# Side-chain changes in a nanobody against an FCB group esterase

The site on this esterase from the FCB group poses a mixed chemical problem. An N-terminal loop lies between helices bearing nonpolar side chains and strands edged with polar ones, so a binder has to cover greasy surface without stranding hydrogen-bonding groups. None of the nanobodies described here was made or assayed, and all structures and binding effects are computed.

Target sequence: MAYTTNPIRVRYSDTDQMGYMHHSNYLRFFEIARLEWLSALKISYLEMEKNGIWLPVVSAKVAFKAPSYFDDELVVTVHLEAPPTASLLFSYQIHNQHQKQVCEGVTKLAFLDAQRQRPRRCPESLYKALTPYF

Starting nanobody: QVKLQESGGGLVQPGGSLRLSCASSVPLNFLSTMGWYRQAPGKQRELVAGISNLGSTDYADSVKGRFTISRDDAKNTVFLQMNSLTTEDTAVYYCNAKGLVRGREKDYWGQGTQVTVSS

Structure prediction before any mutation:
């Protein structure tokens, strides 16, 4: 199921000299969206890490569709594209307060066993928590 | 799967008010739109009011100015405030929600709550 964030307001610190939101901030907004998504599912990212399960971003793709300006209100819609395996594949769409799409992208995260420093499959507890949303 | 539970229906006199609630089994952030439909005996189900995940609202002409749809994300609930009720508002009211599942929009429906406007 797709998840839409609460509004995220573009601040002065998010903009560059040209008066536009700097393109790097869209990746930060993707991160906000996937963390909000996990929190809405009652999944603690911190507890996973304490249990030796890391979830680094291993790739990202971003397409910029329109500029964002100071004081815009953006919402991020995040999709988990398929049931988790050894990775999570997220897609994102960002819309402004006028319902115009300003950005889209994809991130891939991989499950890592922190102690062994090796890839692993999605934890069963996380997989079960995600099942109602597929 | 998404489950929707309506409440707040009942019997009310003309000119009175009722507030319908629709509780979702999932956070409303997973739903692109939610709304209320109604069906009177012998009639087709019709849209009453809708609200999007961006806060945009839509109302049937027959209820504009009398009904207000709202959402409370913290409670996973959508409300329909119905004021200045008339006998023409008598119907079963159904909560509807839409979500994007595997790239396709899917509808979810509640079981309905009866609203009766009578002297």
């Amino acid at each position: 199921m797709a998840y839409t964030t609460n509004p995220i307001r573009v601040r002065y610190s998010d903009t560059d000299q040209m008066g536009y939101m700097h393109h790097s901030n869209y990746l930060r907004f993707f991160e906000i969206a996937r963390l909000e998504w996990l929190s809405a599912l009652k999944i603690s990212y911190l507890e996973m890490e304490k249990n030796g399960i890391w979830l680094p971003v291993v790739s990202a793709k971003v397409a910029f569709k329109a500029p964002s300006y100071f004081d815009d209100e953006l919402v991020v819609t995040v999709h988990l594209e398929a049931p988790p395996t050894a990775s999570l594949l997220f897609s994102y769409q960002i819309h402004n307060q006028h319902q115009k799409q300003v950005c889209e992208g994809v991130t891939k995260l991989a499950f890592l066993d922190a102690q062994r420093q090796r890839p692993r499959r999605c934890p069963e507890s996380l997989y079960k928590a995600l099942t109602p949303y597929f | 799967q998404v489950k929707l539970q309506e409440s707040g229906g009942g019997l009310v006199q003309p000119g009175g008010s009722l507030r319908l609630s629709c509780a979702s089994s999932v956070p409303l952030n997973f739903l692109s739109t939610m709304g209320w439909y109604r069906q009177a005996p012998g009639k087709q189900r019709e849209l009453v009011a809708g609200i999007s995940n961006l806060g945009s609202t839509d109302y049937a002409d027959s209820v504009k100015g009398r009904f207000t749809i709202s959402r409370d994300d913290a409670k996973n609930t959508v409300f329909l405030q119905m004021n200045s009720l008339t006998t023409e508002d008598t119907a079963v009211y159904y909560c509807n929600a839409k979500g994007l599942v595997r790239g396709r929009e899917k509808d979810y429906w509640g079981q309905g709550t009866q609203v009766t406007v009578s002297s």

Residues are numbered sequentially along each chain, without an antibody numbering scheme. Every change was made in the binder, and each design was built on and compared with the best one so far, called the parent.

## P27N/L54W/G55R

In the starting binder, Pro27 of CDR1 grazed target Ala40 and Tyr133. In CDR2, Leu54 rested on target Val75 and Gln99, while Gly55 made no steady contact. The predicted effect of P27N/L54W/G55R was favorable for binding, and this design became the parent.

Asn27 packed against target Ala40, and Arg55 brushed target Asn6. Trp54 spread across target Pro7, Glu73 to Val75 and His95 to Gln97. Binder Asn29 exchanged a hydrogen bond to the target Thr4 backbone for one to Tyr3, Asn53 lost its bond to target Thr4, and Val26 left target Tyr133. The broad indole plausibly covered the strands better than leucine, although the changes were not separated.

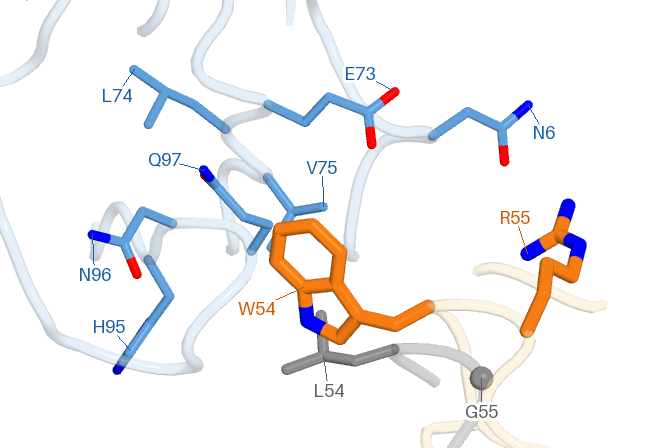
L54W and G55R near target Asn6, Glu73, Val75 and His95, with old side chains gray, new ones orange and target residues blue. Throughout, dashed lines are the polar contacts of just the one model drawn; the discussion ignores those that don't recur across predictions.

## F30Y/W54L/R102G

Binder Phe30 in CDR1 sat among target Met1, Tyr3, Trp37, Ala40, Leu41 and Tyr133. Trp54 covered the strands, and Arg102 in CDR3 lightly touched target Phe134. Against the target, this variant was predicted to perform far worse than the parent. No reliable pose emerged. A hydroxyl in a nonpolar pocket and a smaller residue on the strands could each have contributed.

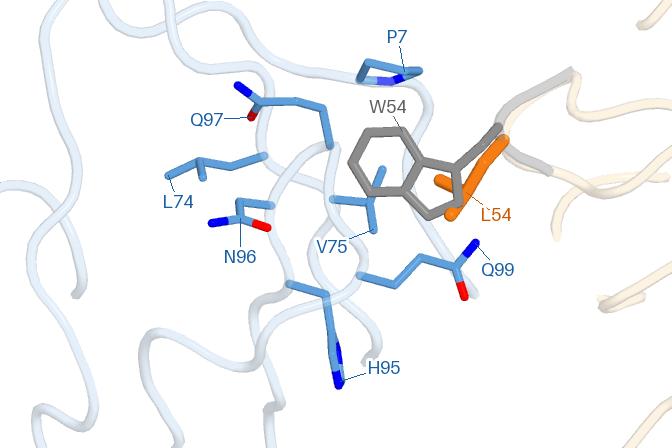
W54L laid onto the parent's pose, near target Val75, His95 and Gln97.

## W54F

Binder Trp54, which spanned target Pro7 and the strands, was changed alone. Predicted binding was essentially unaffected, and the parent was kept. Phe54 held target Glu73, Val75, Asn96 and Gln97 while giving up Pro7, Leu74 and His95. A flat, nonpolar ring over the retained residues apparently sufficed in this parent.

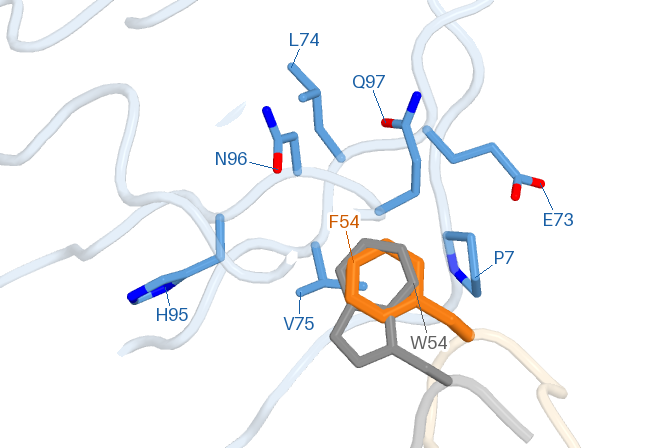
W54F beside target Glu73, Val75, Asn96 and Gln97.

## N27E

Binder Asn27 lay against Ala40 on a target helix. N27E was a predicted loss for binding, and the complex could not be placed with confidence. A longer, charged side chain may be poorly accommodated beside alanine, which offers no compensating charge.

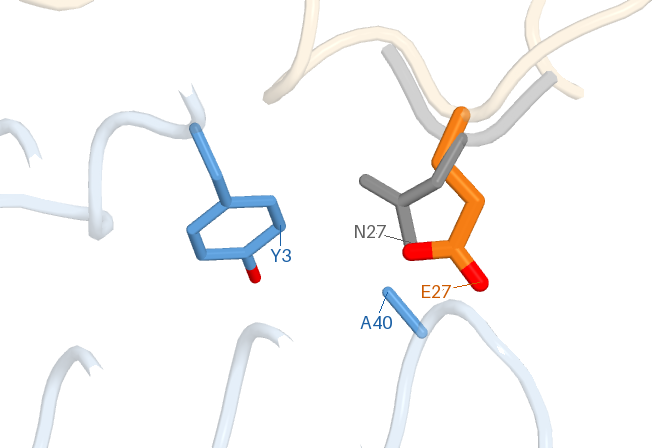
N27E near target Tyr3 and Ala40.

## F30W/W54T/L100D

Binder Phe30 filled the pocket by target Trp37, and Trp54 lay on the strands. Leu100 in CDR3 packed on target Ala2 and formed a backbone hydrogen bond with it. The computed effect of the three changes was unfavorable, with no dependable pose. Crowding of the pocket, lost ring surface and a new charge by the target's N-terminus were all possible causes.

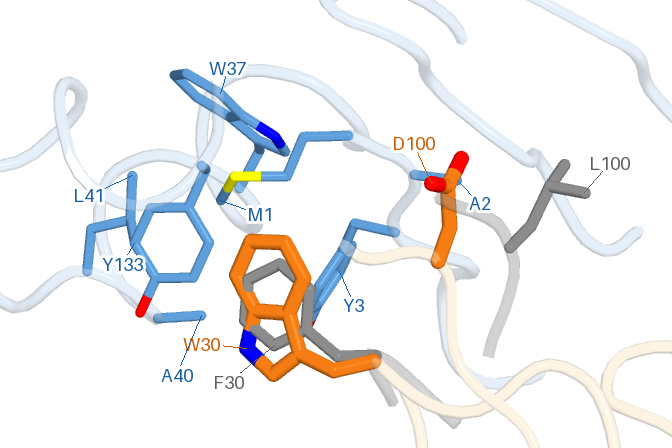
F30W and L100D near target Met1, Ala2, Trp37 and Leu41.

## N29Y/F30I/W54Y

Binder Asn29 in CDR1 hydrogen-bonded to target Tyr3 and Asn6 and paired with the Thr4 backbone. Phe30 and Trp54 occupied the pocket and the strands. This variant performed far worse than the parent in the prediction, and its position remained uncertain. Tyrosine probably could not reproduce the short polar reach of asparagine, nor isoleucine the shape of a phenyl ring.

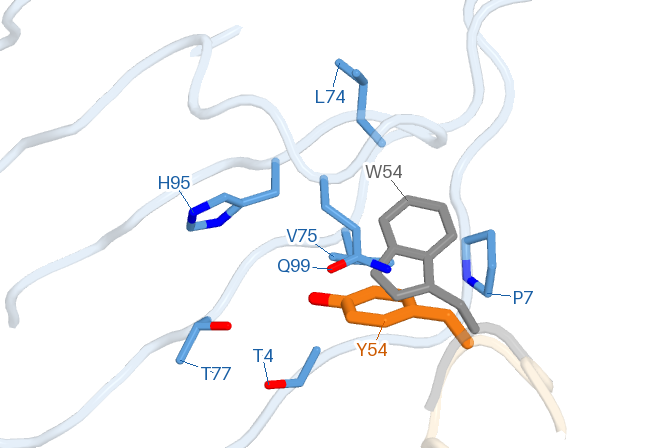
W54Y superimposed on the parent's pose, near target Pro7, Val75 and His95.

## M34L

Binder Met34, at the end of CDR1, had no steady contact with the target. The result of M34L was greatly improved predicted binding, and the change was carried forward.

Leu34 did not touch the target either. However, binder Asn53 now packed on target Thr4, and Trp54 gained hydrogen bonds to the backbone of target Glu73 and Asn96 while leaving Pro7 and Leu74. Position 34 usually faces the nanobody core, so leucine may have acted indirectly, by adjusting how the binding loops were seated.

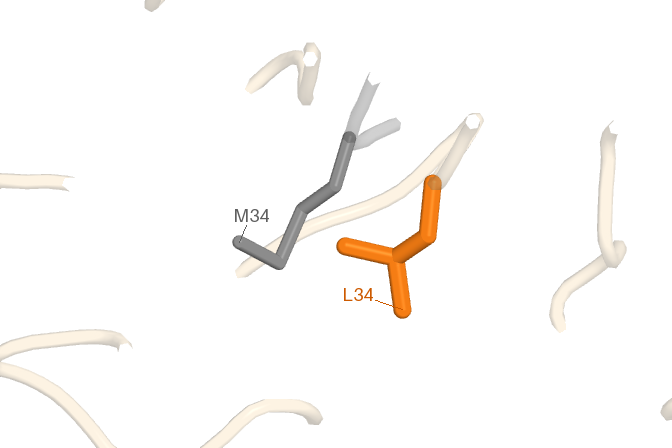
M34L, with no target residue close enough to be drawn.

## F30L/N53T/R55M

Binder Phe30 lay in its pocket, Asn53 touched target Thr4, and Arg55 by now hydrogen-bonded to target Asn6. Replacing them was a large predicted loss for binding, and no convincing pose was found. Methionine lacks arginine's hydrogen-bond donors, and leucine may have underfilled the pocket.

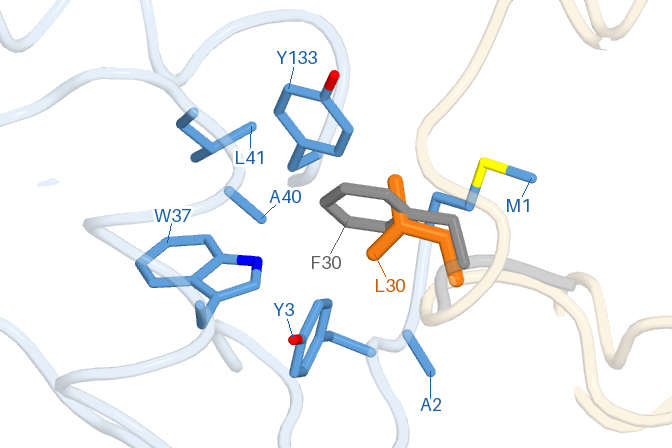
F30L placed on the parent's pose, among target Tyr3, Trp37, Leu41 and Tyr133.

## S32T/S52N/N53P

Binder Ser32 in CDR1 and Ser52 in CDR2 made no steady contacts, while Asn53 rested on target Thr4. The modelled effect on binding was favorable, and all three changes entered the parent.

Pro53 kept the contact with target Thr4, which Thr32 also grazed, and Asn52 brushed target Gln99. Binder Leu100 stopped packing on target Ala2 but kept its backbone bond. These small shifts did not explain the gain. Proline may have stiffened CDR2 next to Trp54, but it was not examined alone.

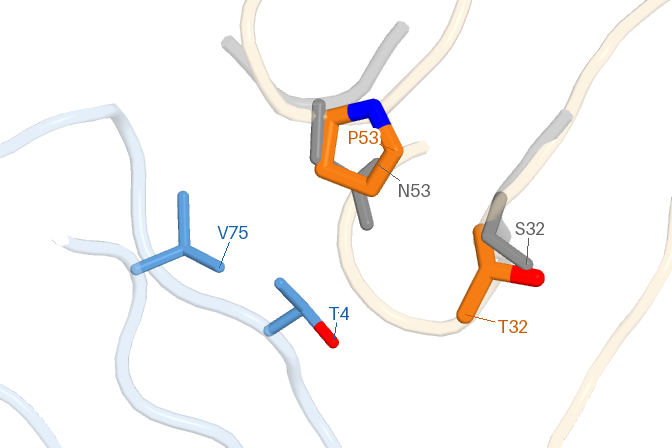
N53P and S32T near target Thr4 and Val75.

## P53Y/W54V/R102M

Binder Pro53 touched target Thr4, Trp54 was packed and hydrogen-bonded on the strands, and Arg102 now bonded to the backbone of target Phe134. This variant was predicted to perform worse than the parent.

Tyr53 reached target Thr4, Val75, His95 and Gln99, but Val54 retained only Gln97 and Gln99, and Met102 merely packed on target Phe134. New packing elsewhere, including binder Arg55 on target Pro7, apparently did not make up for the lost indole surface and hydrogen bonds.

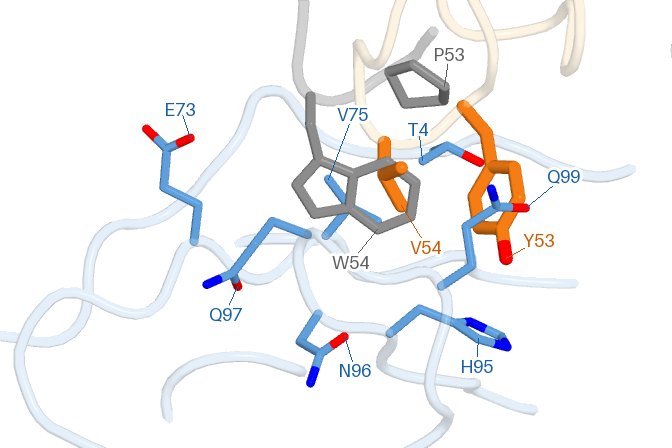
W54V and P53Y near target Thr4, Val75, His95 and Gln99.

## N29M/F30Q/R55H

Binder Asn29 and Arg55 both hydrogen-bonded to target Asn6, and Phe30 sat in the pocket. The outcome was much poorer predicted binding, without a trustworthy pose. The changes put a nonpolar side chain at a polar position and an amide in a nonpolar pocket, a likely double mismatch.

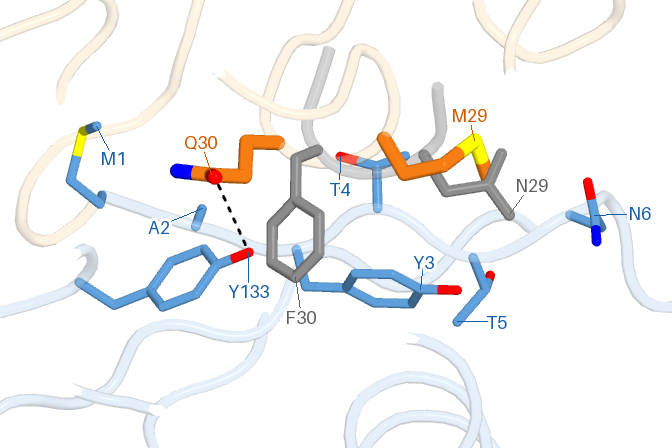
F30Q and N29M near target Met1, Tyr3, Asn6 and Tyr133.

## F30V

Binder Phe30, which bridged the target's N-terminal loop and helices, was changed alone. F30V was a computed loss for binding. Val30 reached only target Met1 and Tyr133, leaving Tyr3, Trp37, Ala40 and Leu41, and binder Arg102 lost its bond to target Phe134. Hydrophobicity alone seemed insufficient, since valine was too short to fill the pocket.

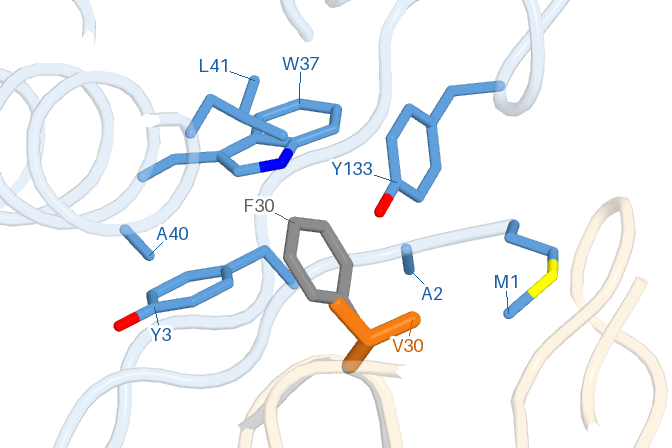
F30V among target Met1, Trp37, Leu41 and Tyr133.

## N27V/N29V/W54I

Binder Asn27 touched target Ala40, Asn29 bonded to the target's N-terminal loop, and Trp54 to the backbone at Glu73 and Asn96. The predicted effect was strongly unfavorable, and no pose was well supported. None of the new side chains can hydrogen-bond, which probably weakened the hold on both loop and strands.

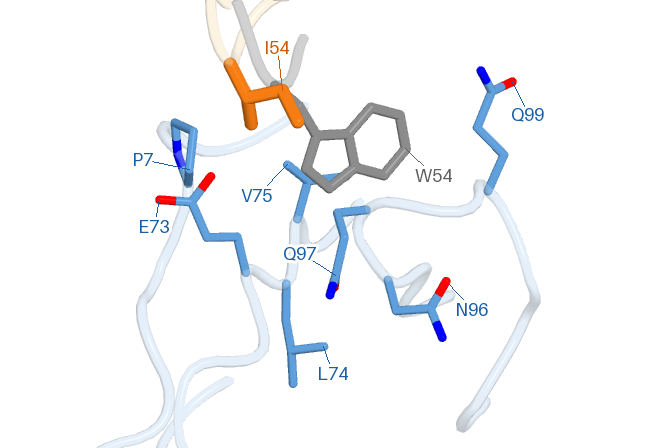
W54I overlaid on the parent's pose, near target Glu73, Val75 and Asn96.

## N29K/F30L/L100V

Binder Asn29 and Leu100 paired with the target backbone at Thr4 and Ala2, and Phe30 packed alongside. This variant performed far worse than the parent in the model, which gave no settled pose. Lysine may have been too long for asparagine's role, and the pocket again lacked a ring.

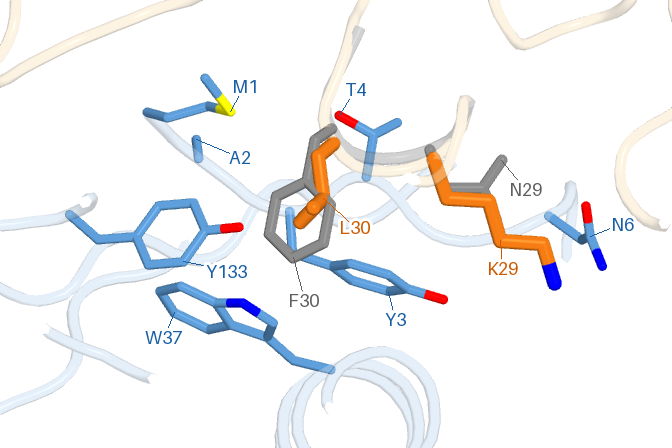
F30L and N29K near target Tyr3, Thr4, Asn6 and Trp37.

## N29G/T32I/N52Q

Binder Asn29 bonded to target Tyr3, Thr4 and Asn6, whereas Thr32 and Asn52 only grazed target Thr4 and Gln99, respectively. Predicted binding was much poorer, and the binder could not be reliably positioned. Phe30 and Trp54 were unchanged, so the loss of the Asn29 amide was a plausible cause, though the two enlarged side chains could also have interfered.

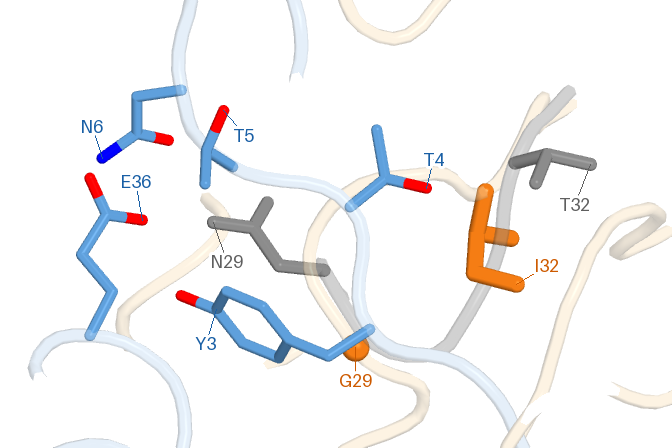
N29G and T32I laid onto the parent's pose, near target Tyr3, Thr4 and Asn6.

## W54H

Binder Trp54 packed on target Glu73, Val75, His95 to Gln97 and Gln99, with hydrogen bonds to the Glu73 and Asn96 backbone. W54H was a predicted loss for binding. His54 kept those bonds, added one to the target Gln97 backbone, and lost only the packing on Gln99. Since phenylalanine had matched tryptophan in an earlier parent, nonpolar ring surface probably mattered more than added hydrogen bonding.

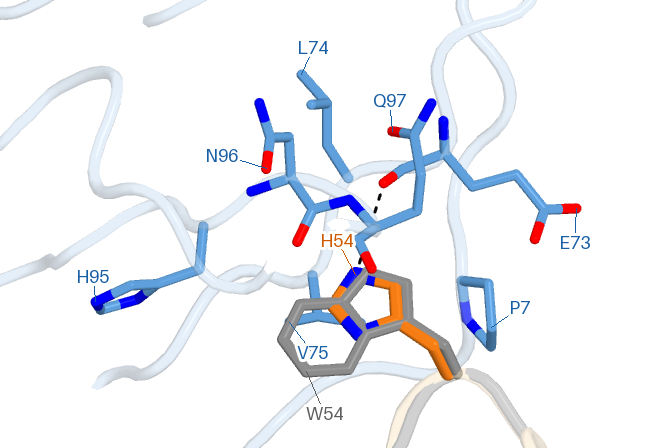
W54H beside target Glu73, Val75, Asn96 and Gln97.

## N27P/W54L/L100I

These changes restored the starting residues at binder positions 27 and 54, which touched target Ala40 and the strands, and replaced Leu100, which paired with target Ala2. The computed effect on binding was strongly unfavorable.

Pro27 only skimmed target Ala40, and Leu54 lost the backbone bonds along with target His95 and Gln99. Binder Asn29 traded its bond to target Tyr3 for one to the Thr4 backbone. Ile100 kept its bond and packed on target Ala2 and His79, which suggested that the reversions were the likelier cause.

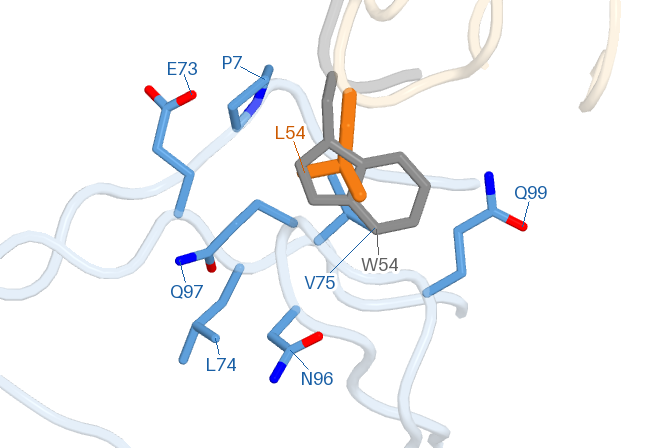
W54L near target Glu73, Val75, Asn96 and Gln97.

## F30Y/N52V/L100R

Binder Phe30 filled the pocket, Asn52 brushed target Gln99, and Leu100 bonded to the target Ala2 backbone. This variant was predicted to perform far worse than the parent.

Tyr30 hydrogen-bonded to target Trp37 but no longer packed on it, Ala40 or Leu41. Val52 made no steady contact, and Arg100 only grazed target Met1 and Ala2, without the backbone bond. Binder Asn27 also left target Ala40, while Asn29 and Arg102 lost their bonds to target Tyr3 and Phe134. The hydroxyl may have displaced the ring, although its effect could not be separated from the other changes.

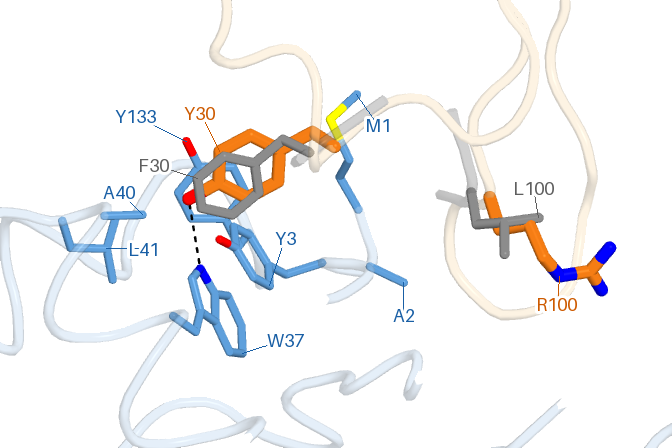
F30Y and L100R near target Met1, Ala2, Trp37 and Leu41.

## The resulting design

The best design carried P27N/S32T/M34L/S52N/N53P/L54W/G55R. It had a confidently modelled interface and was predicted to bind far better than the starting nanobody.

Final sequence: QVKLQESGGGLVQPGGSLRLSCASSVNLNFLTTLGWYRQAPGKQRELVAGINPWRSTDYADSVKGRFTISRDDAKNTVFLQMNSLTTEDTAVYYCNAKGLVRGREKDYWGQGTQVTVSS

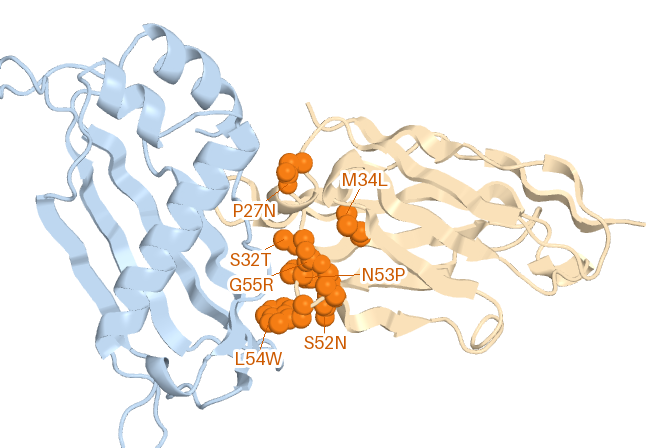
The final complex, with the target pale blue, the binder pale orange and side chains that differ from the start as orange spheres.

## What the predictions favor

The predictions favored two aromatic anchors on the binder. Position 30 suited phenylalanine, which filled the pocket lined by target Tyr3, Trp37, Leu41 and Tyr133. Every design that replaced it fared worse, although only valine was examined alone. Position 54 suited a large, mostly nonpolar ring over target Glu73, Val75, Asn96 and Gln97. Tryptophan served there, and phenylalanine matched it in an early parent.

The target's N-terminal loop was held mainly by hydrogen bonds, from binder Asn29 to Tyr3, Thr4 and Asn6, from Arg55 to Asn6, and from the Leu100 backbone to Ala2. Binder Arg102 added a bond to target Phe134. These positions were changed only in combinations, so their separate importance is less certain. Away from the interface, leucine at binder position 34 gave a large predicted gain by itself, and Thr32, Asn52 and Pro53 helped as a group.

The predictions argued against glutamate at binder position 27, smaller or more polar residues at 30, histidine or aliphatic residues at 54, and removal of the amide at 29.